# Reading a minibinder interface against an Acinetobacter BapA/Bap/LapF family protein

The target is a BapA/Bap/LapF family prefix-like domain-containing protein from Acinetobacter, possibly just one domain of it, and the binder is a 93-residue helical minibinder. All structures and binding changes here are computed from modelled interfaces, not measured.

Target sequence: MKEIQLINKKTKEKIQMNADTVRIDQSSIVKIKISKSDIVQMSQDGTNLILVLRSGERLVVENFYANNHEDLTSSLVIEEQSGTLCG

Starting design: HQQQQQQDADAARRRFLRQFMQIQLQDARTWLREMARANPDNKEIKDDYMFELLQILAEFQDADSLDAAERAAERFDKVQDEVQELYMDWLSQ

Here is the predicted structure of the unmutated complex.
């Protein structure tokens, strides 16, 4: 399980959780506290985002690609040091 | 003299970086479009950032070594972080 924060883009409400699977009902910013170096694969499965980690864990963000009306889509933020690049 | 293990690791790393950059690009594009739709004054900002991100992505794809690809990915991430900061600030109005 990994620490995940969902920030609703419309209401700006924040939900904190530890999970392997999260489901988005409205367009959200999905902040995940992991090292980018731990991610070995990223893929899309239908409307879902799938991250495969070096540990063998899988993180699934259900409906990450759903709810794409012109104004609002969901976004992924990896939060390690400055919330940026691997290395 | 590098073995298949090193070549496989480099290829896997580049594949991951490419996949991650595609997510970052889609995020930035979405954020910039949302800001430009809400206020036309943001249209030039959108076009400038999109041009820069796409240029760096092309540099990444053309890189001849993993090291060059990683440097391009780092530059891409910094620009994408700038867009993220603009968007989060705009969103929290």
């Amino acid at each position: 399980m990994k620490e995940i924060q969902l920030i609703n883009k419309k209401t700006k409400e924040k939900i904190q959780m530890n999970a392997d699977t999260v489901r988005i009902d409205q367009s959200s910013i999905v902040k995940i506290k992991i090292s980018k170096s731990d991610i070995v694969q990223m893929s899309q499965d239908g409307t879902n985002l799938i991250l495969v980690l070096r540990s063998g864990e899988r993180l699934v963000v259900e409906n990450f690609y759903a709810n794409n009306h012109e104004d609002l889509t969901s976004s992924l933020v990896i939060e390690e040091q400055s919330g940026t690049l691997c290395g | 003299h590098q073995q298949q293990q090193q070549q496989d690791a480099d290829a896997a790393r580049r594949r991951f970086l490419r996949q991650f950059m595609q997510i970052q690009l889609q995020d930035a594009r979405t954020w910039l479009r949302e800001m430009a739709r809400a206020n036309p004054d943001n249209k030039e900002i959108k076009d400038d950032y999109m041009f820069e991100l796409l240029q760096i992505l092309a540099e990444f794809q053309d890189a001849d070594s993993l090291d060059a690809a990683e440097r391009a990915a780092e530059r891409f991430d910094k620009v994408q972080d700038e867009v993220q900061e603009l968007y989060m600030d705009w969103l929290s109005q």

The starting design sits on the target through helices 1 and 3. In helix 1, F16, F20 and I23 gather around target M42, while D27 and W31 hydrogen-bond to the strand carrying target S75 and L76. Binder E34 and R37 form salt bridges with target K9 and D71. In helix 3, D77 pairs with target K36, and Q84, M88 and L91 rest on target V77, I29 and K12, respectively.

Each variant is built on the running best and compared with it. Substitutions always refer to the binder.

1. Will D41S let the binder engage the target more strongly? Result: No, about as strongly, the model predicts. Position 41 lies in helix 2, where neither aspartate nor serine keeps a contact with the target. The starting design stays.

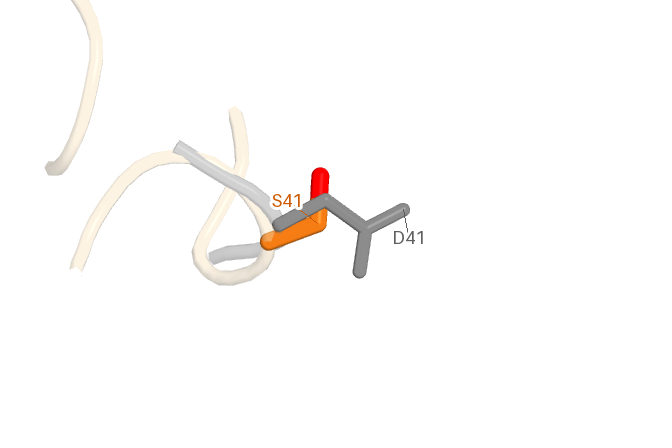
D41S, with the old binder overlaid on the new pose, the old side chain gray and the new one orange; target residues, blue in close-ups, are too distant to appear here. In every panel, a dashed line is a polar contact in that particular model; only those that persist from model to model count as bonds in the text.

2. What does L91F do to target engagement? Result: Engagement is predicted to be far stronger. Near the end of helix 3, leucine packs only against target K12. Phenylalanine keeps that contact and the backbone hydrogen bond to K12, and also reaches target I7, K9 and I29. Its broad ring probably covers a patch of isoleucines and lysine stems that leucine cannot span. L91F joins the running best.

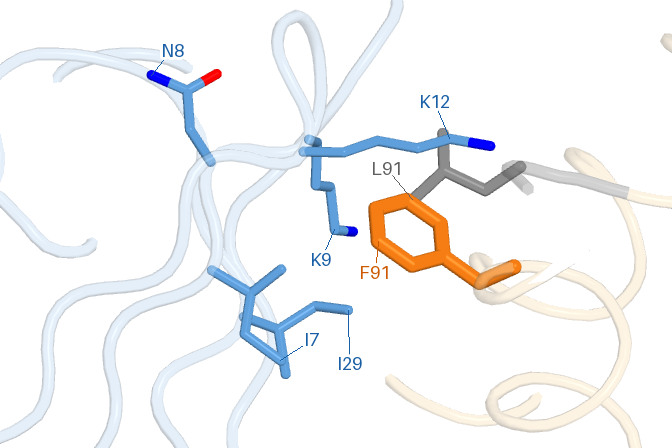
L91F with target I7, N8, K9, K12 and I29.

3. Would the binder bind better or worse after I23F? Result: Far better, according to the prediction. From helix 1, isoleucine touches only target M42, whereas phenylalanine extends to L49, F64 and L76 as well. The ring appears to fill a hydrophobic pocket, and binder Q19 gains a hydrogen bond to the target's M42 backbone. I23F is carried forward.

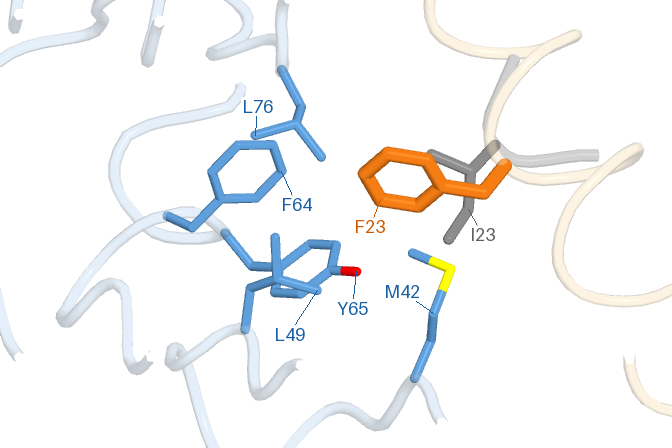
I23F with target M42, L49, F64, Y65 and L76.

4. Is D27N+D77A tolerated without loss of affinity? Result: Yes, with predicted affinity about unchanged. Asparagine at 27 does what aspartate did, packing against target S75 and hydrogen-bonding to the L76 backbone. Alanine at 77 gives up the salt bridge to target K36, while binder Q19 gains packing on target M42. Neither charge seems essential, but the pair is not kept.

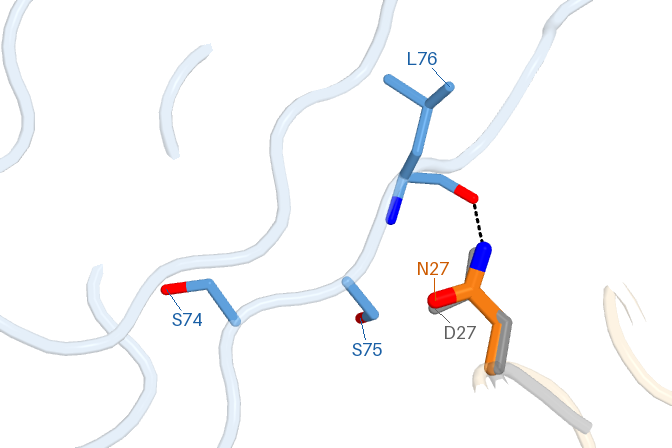
D27N with target S74, S75 and L76.

5. Does E34P disrupt association with the target? Result: Yes, association is predicted to weaken. The salt bridge to target K9 disappears, and proline only grazes target D71. Proline also lacks the backbone hydrogen that helix 1 would normally use, so helix strain may add to the cost. New packing between binder T30 and target T73 does not compensate, and E34 stays.

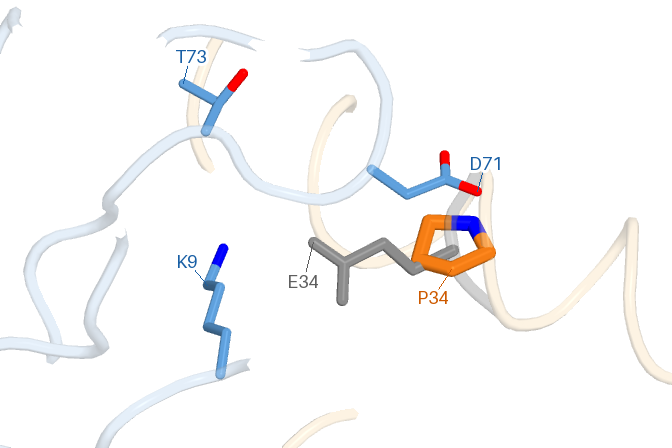
E34P with target K9, D71 and T73.

6. A colleague thinks D81S binds more poorly than the running best. Is that true? Result: No, predicted binding is comparable. In helix 3, serine replaces a salt bridge to target K36 with a hydrogen bond to the same lysine. Elsewhere, binder T30 gains a hydrogen bond and Q19 loses one. A neutral polar partner seems adequate here, though the substitution is not adopted.

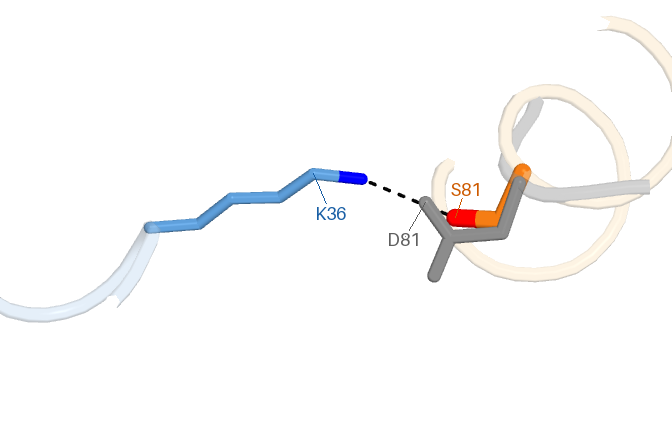
D81S with target K36.

7. Will F20Y strengthen the binder's hold on the target? Result: No, the predicted hold is weaker. In helix 1, phenylalanine packs against target K36, I39 and M42, but tyrosine retains only M42. The added hydroxyl probably fits poorly in this largely nonpolar spot and shifts the ring. F20 stays.

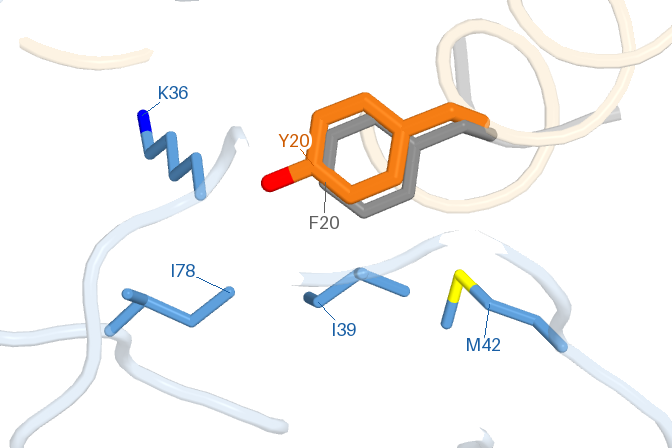
F20Y with target K36, I39, M42 and I78.

8. What follows from Q24N for target engagement? Result: Probably no change, by the model's estimate. Glutamine in helix 1 only brushes target K36, so the shorter asparagine has little to lose. Contacts gained by binder Q19 and T30 bring no clear benefit, and the running best stands.

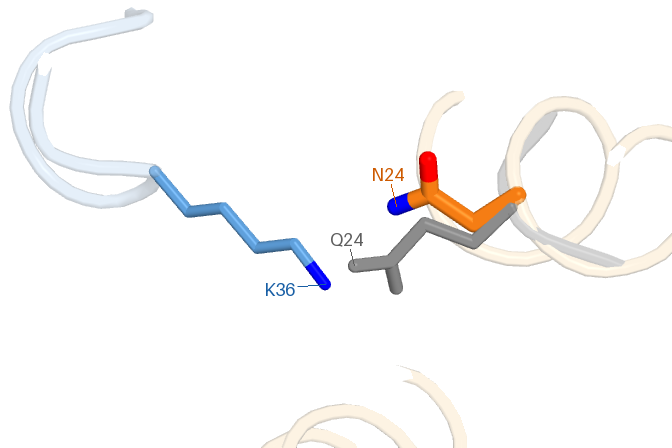
Q24N with target K36.

9. Would binding be better or worse after F23V? Result: Far worse, in the prediction. Valine keeps target M42 but loses L49, F64 and L76, and binder Q19 loses its hydrogen bond to the M42 backbone. Like the original isoleucine, valine seems too short to fill the pocket, so hydrophobicity alone is not enough. F23 stays.

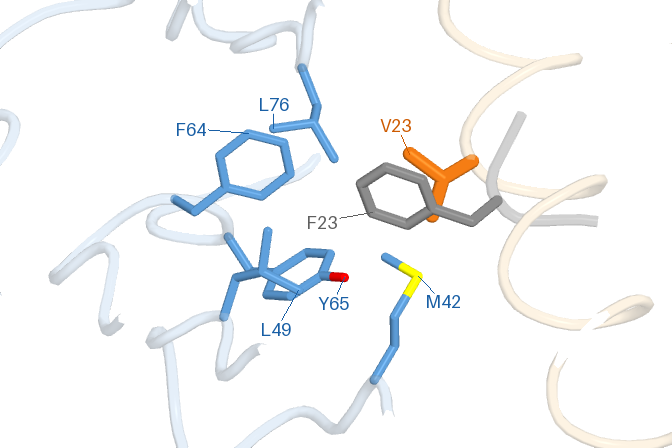
F23V with target M42, L49, F64, Y65 and L76.

10. Is R37Y tolerated without loss of affinity? Result: Yes, computed affinity is about the same. Arginine in helix 1 packs against target D71 and forms a salt bridge with it, while tyrosine makes no lasting contact. That ion pair may be worth little because water competes for both charges. The substitution is not kept.

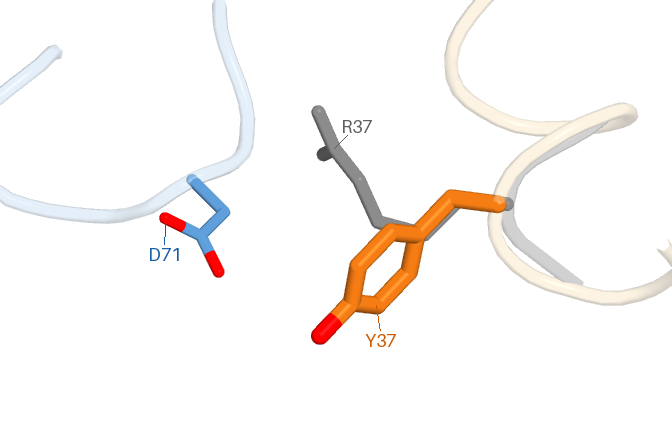
R37Y with target D71.

11. Does T30Q+D77N disrupt association with the target? Result: No, association is predicted to improve. In helix 1, threonine only skims target K9 and T73, whereas the longer glutamine hydrogen-bonds to the D71 backbone. Asparagine at 77 gives up the salt bridge to target K36, and binder Q19 gains packing on target M42. The new hydrogen bond is a plausible contributor, but neither substitution is tested alone. Both enter the running best.

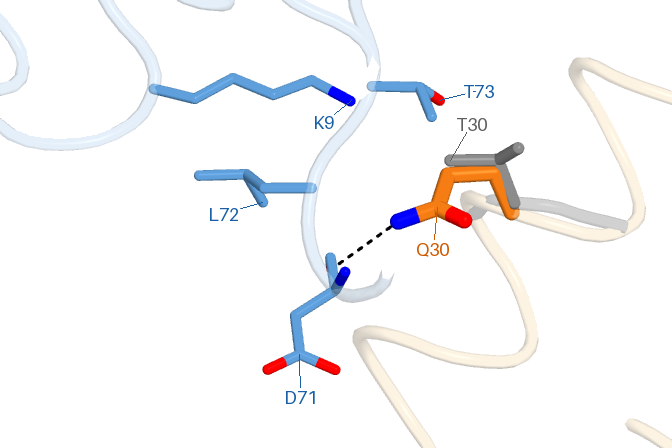
T30Q with target K9, D71, L72 and T73.

12. Is a colleague right to expect poorer binding from Q80F? Result: No, modelled binding is comparable. Glutamine in helix 3 hydrogen-bonds to target K36, which phenylalanine hardly reaches. Binder N77 picks up a hydrogen bond to that lysine, perhaps covering the loss. Q80 remains.

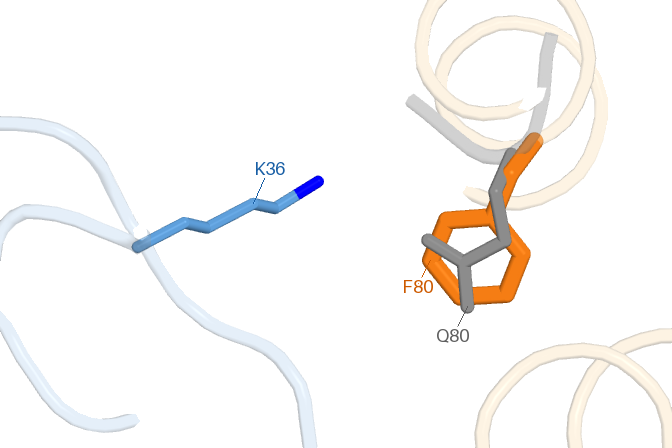
Q80F with target K36.

13. Will L86M+S92N let the binder engage the target more strongly? Result: No, predicted engagement is similar. Both positions lie in helix 3. Neither leucine nor methionine at 86 holds a target contact, and asparagine at 92 adds only a glancing touch on target K14. Neither substitution is retained.

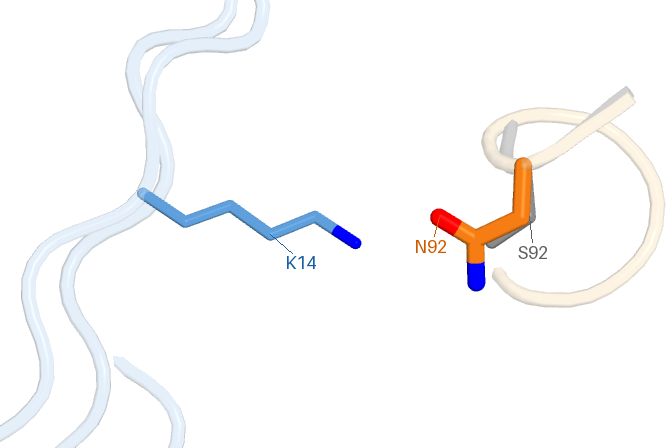
S92N with target K14.

14. What is the consequence of S92N alone? Result: Probably no change in computed engagement. Serine has no stable contact, and asparagine again just brushes target K14. Together with the previous variant, this suggests that L86M is also neutral. The running best is unchanged.

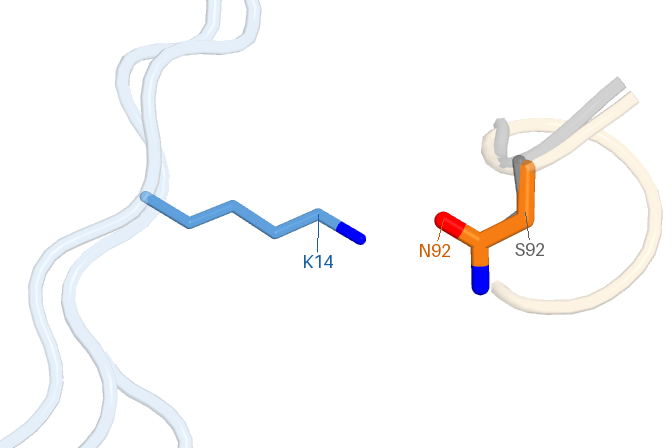
S92N with target K14.

15. Would the binder bind better or worse after E34H+F91I? Result: Worse, the prediction suggests. Histidine at 34 loses the salt bridge to target K9 and the packing on L72. Isoleucine at 91 abandons target I7, K9 and K12 and scarcely meets I29. New contacts from binder Q24 and Q30 do not make up the difference. Both losses fit earlier variants, but their shares cannot be separated. The pair is dropped.

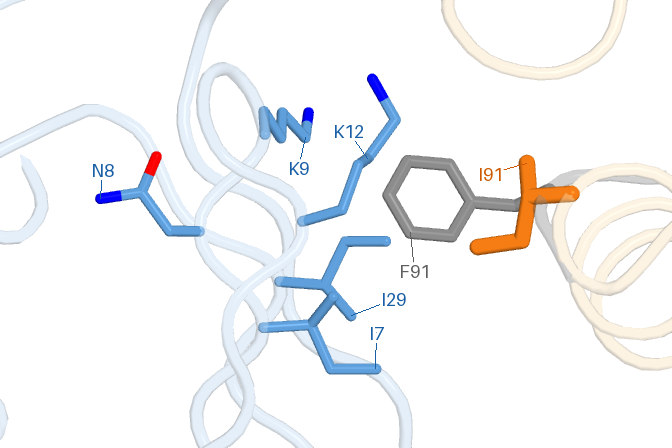
F91I with target I7, N8, K9, K12 and I29.

16. Is F16Y+W31I tolerated without loss of affinity? Result: No, predicted affinity falls. In helix 1, tyrosine at 16 preserves packing on target I39, V40 and Q41 and adds a hydrogen bond to the I39 backbone. Isoleucine at 31 loses tryptophan's hydrogen bond to target S75 and its packing on S75 and V77. Other polar contacts rearrange, with binder D27 and Q84 losing their bonds to the target backbone. The contacts point toward W31I, though no variant isolates it. Neither is kept.

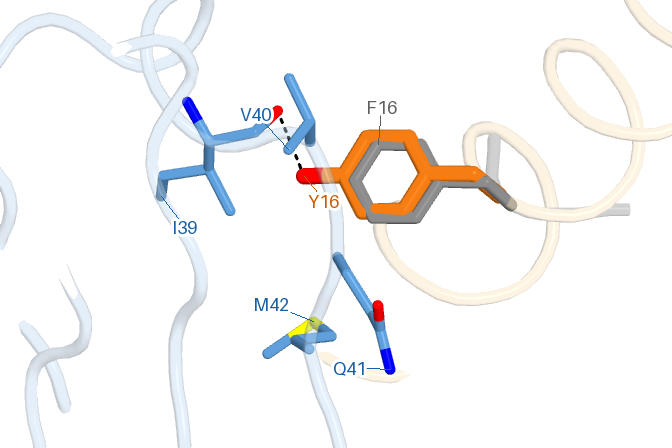
F16Y with target I39, V40, Q41 and M42.

17. Does F23Y+D81G disrupt association with the target? Result: Yes, modelled association is weaker. Tyrosine at 23 keeps only target M42, losing L49, F64 and L76, perhaps because its hydroxyl is costly to bury. Glycine at 81 removes the salt bridge to target K36 and may loosen helix 3, although binder N77 gains a hydrogen bond to that lysine. Either substitution could contribute, and both are discarded.

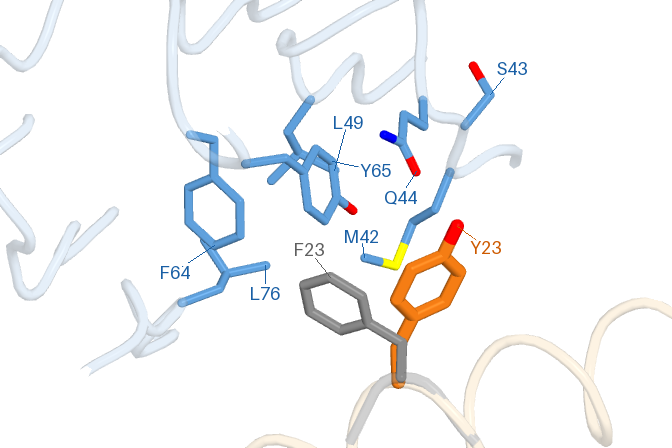
F23Y with target M42, S43, Q44, L49, F64, Y65 and L76.

The best design overall is variant 11, carrying I23F+T30Q+D77N+L91F. It is predicted to bind far better than the starting design, with a confidently modelled interface.

Final design: HQQQQQQDADAARRRFLRQFMQFQLQDARQWLREMARANPDNKEIKDDYMFELLQILAEFQDADSLDAAERAAERFNKVQDEVQELYMDWFSQ

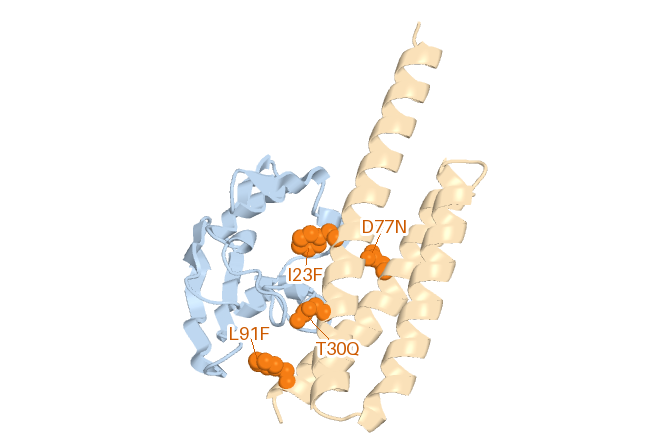
The final complex, with the target pale blue, the binder pale orange and side chains that differ from the start as orange spheres.

What does this target want from a binder? Above all, the predictions favor phenylalanine at two sites: binder position 23, in the pocket of target M42, L49, F64 and L76, and position 91, across target I7, K9, K12 and I29. They also favor keeping F20 against target K36, I39 and M42. With less certainty, they support W31 on target S75 and V77, an acidic residue at 34 facing target K9, and Q30 reaching the target's D71 backbone, seen only alongside N77.

The polar partners of target K36, at binder positions 77, 80 and 81, appear more forgiving, as does position 37. The substitutions tried at 24, 41, 86 and 92 make little predicted difference. The predictions argue against smaller aliphatic side chains at 23 and 91, tyrosine at 20 and probably 23, and proline at 34.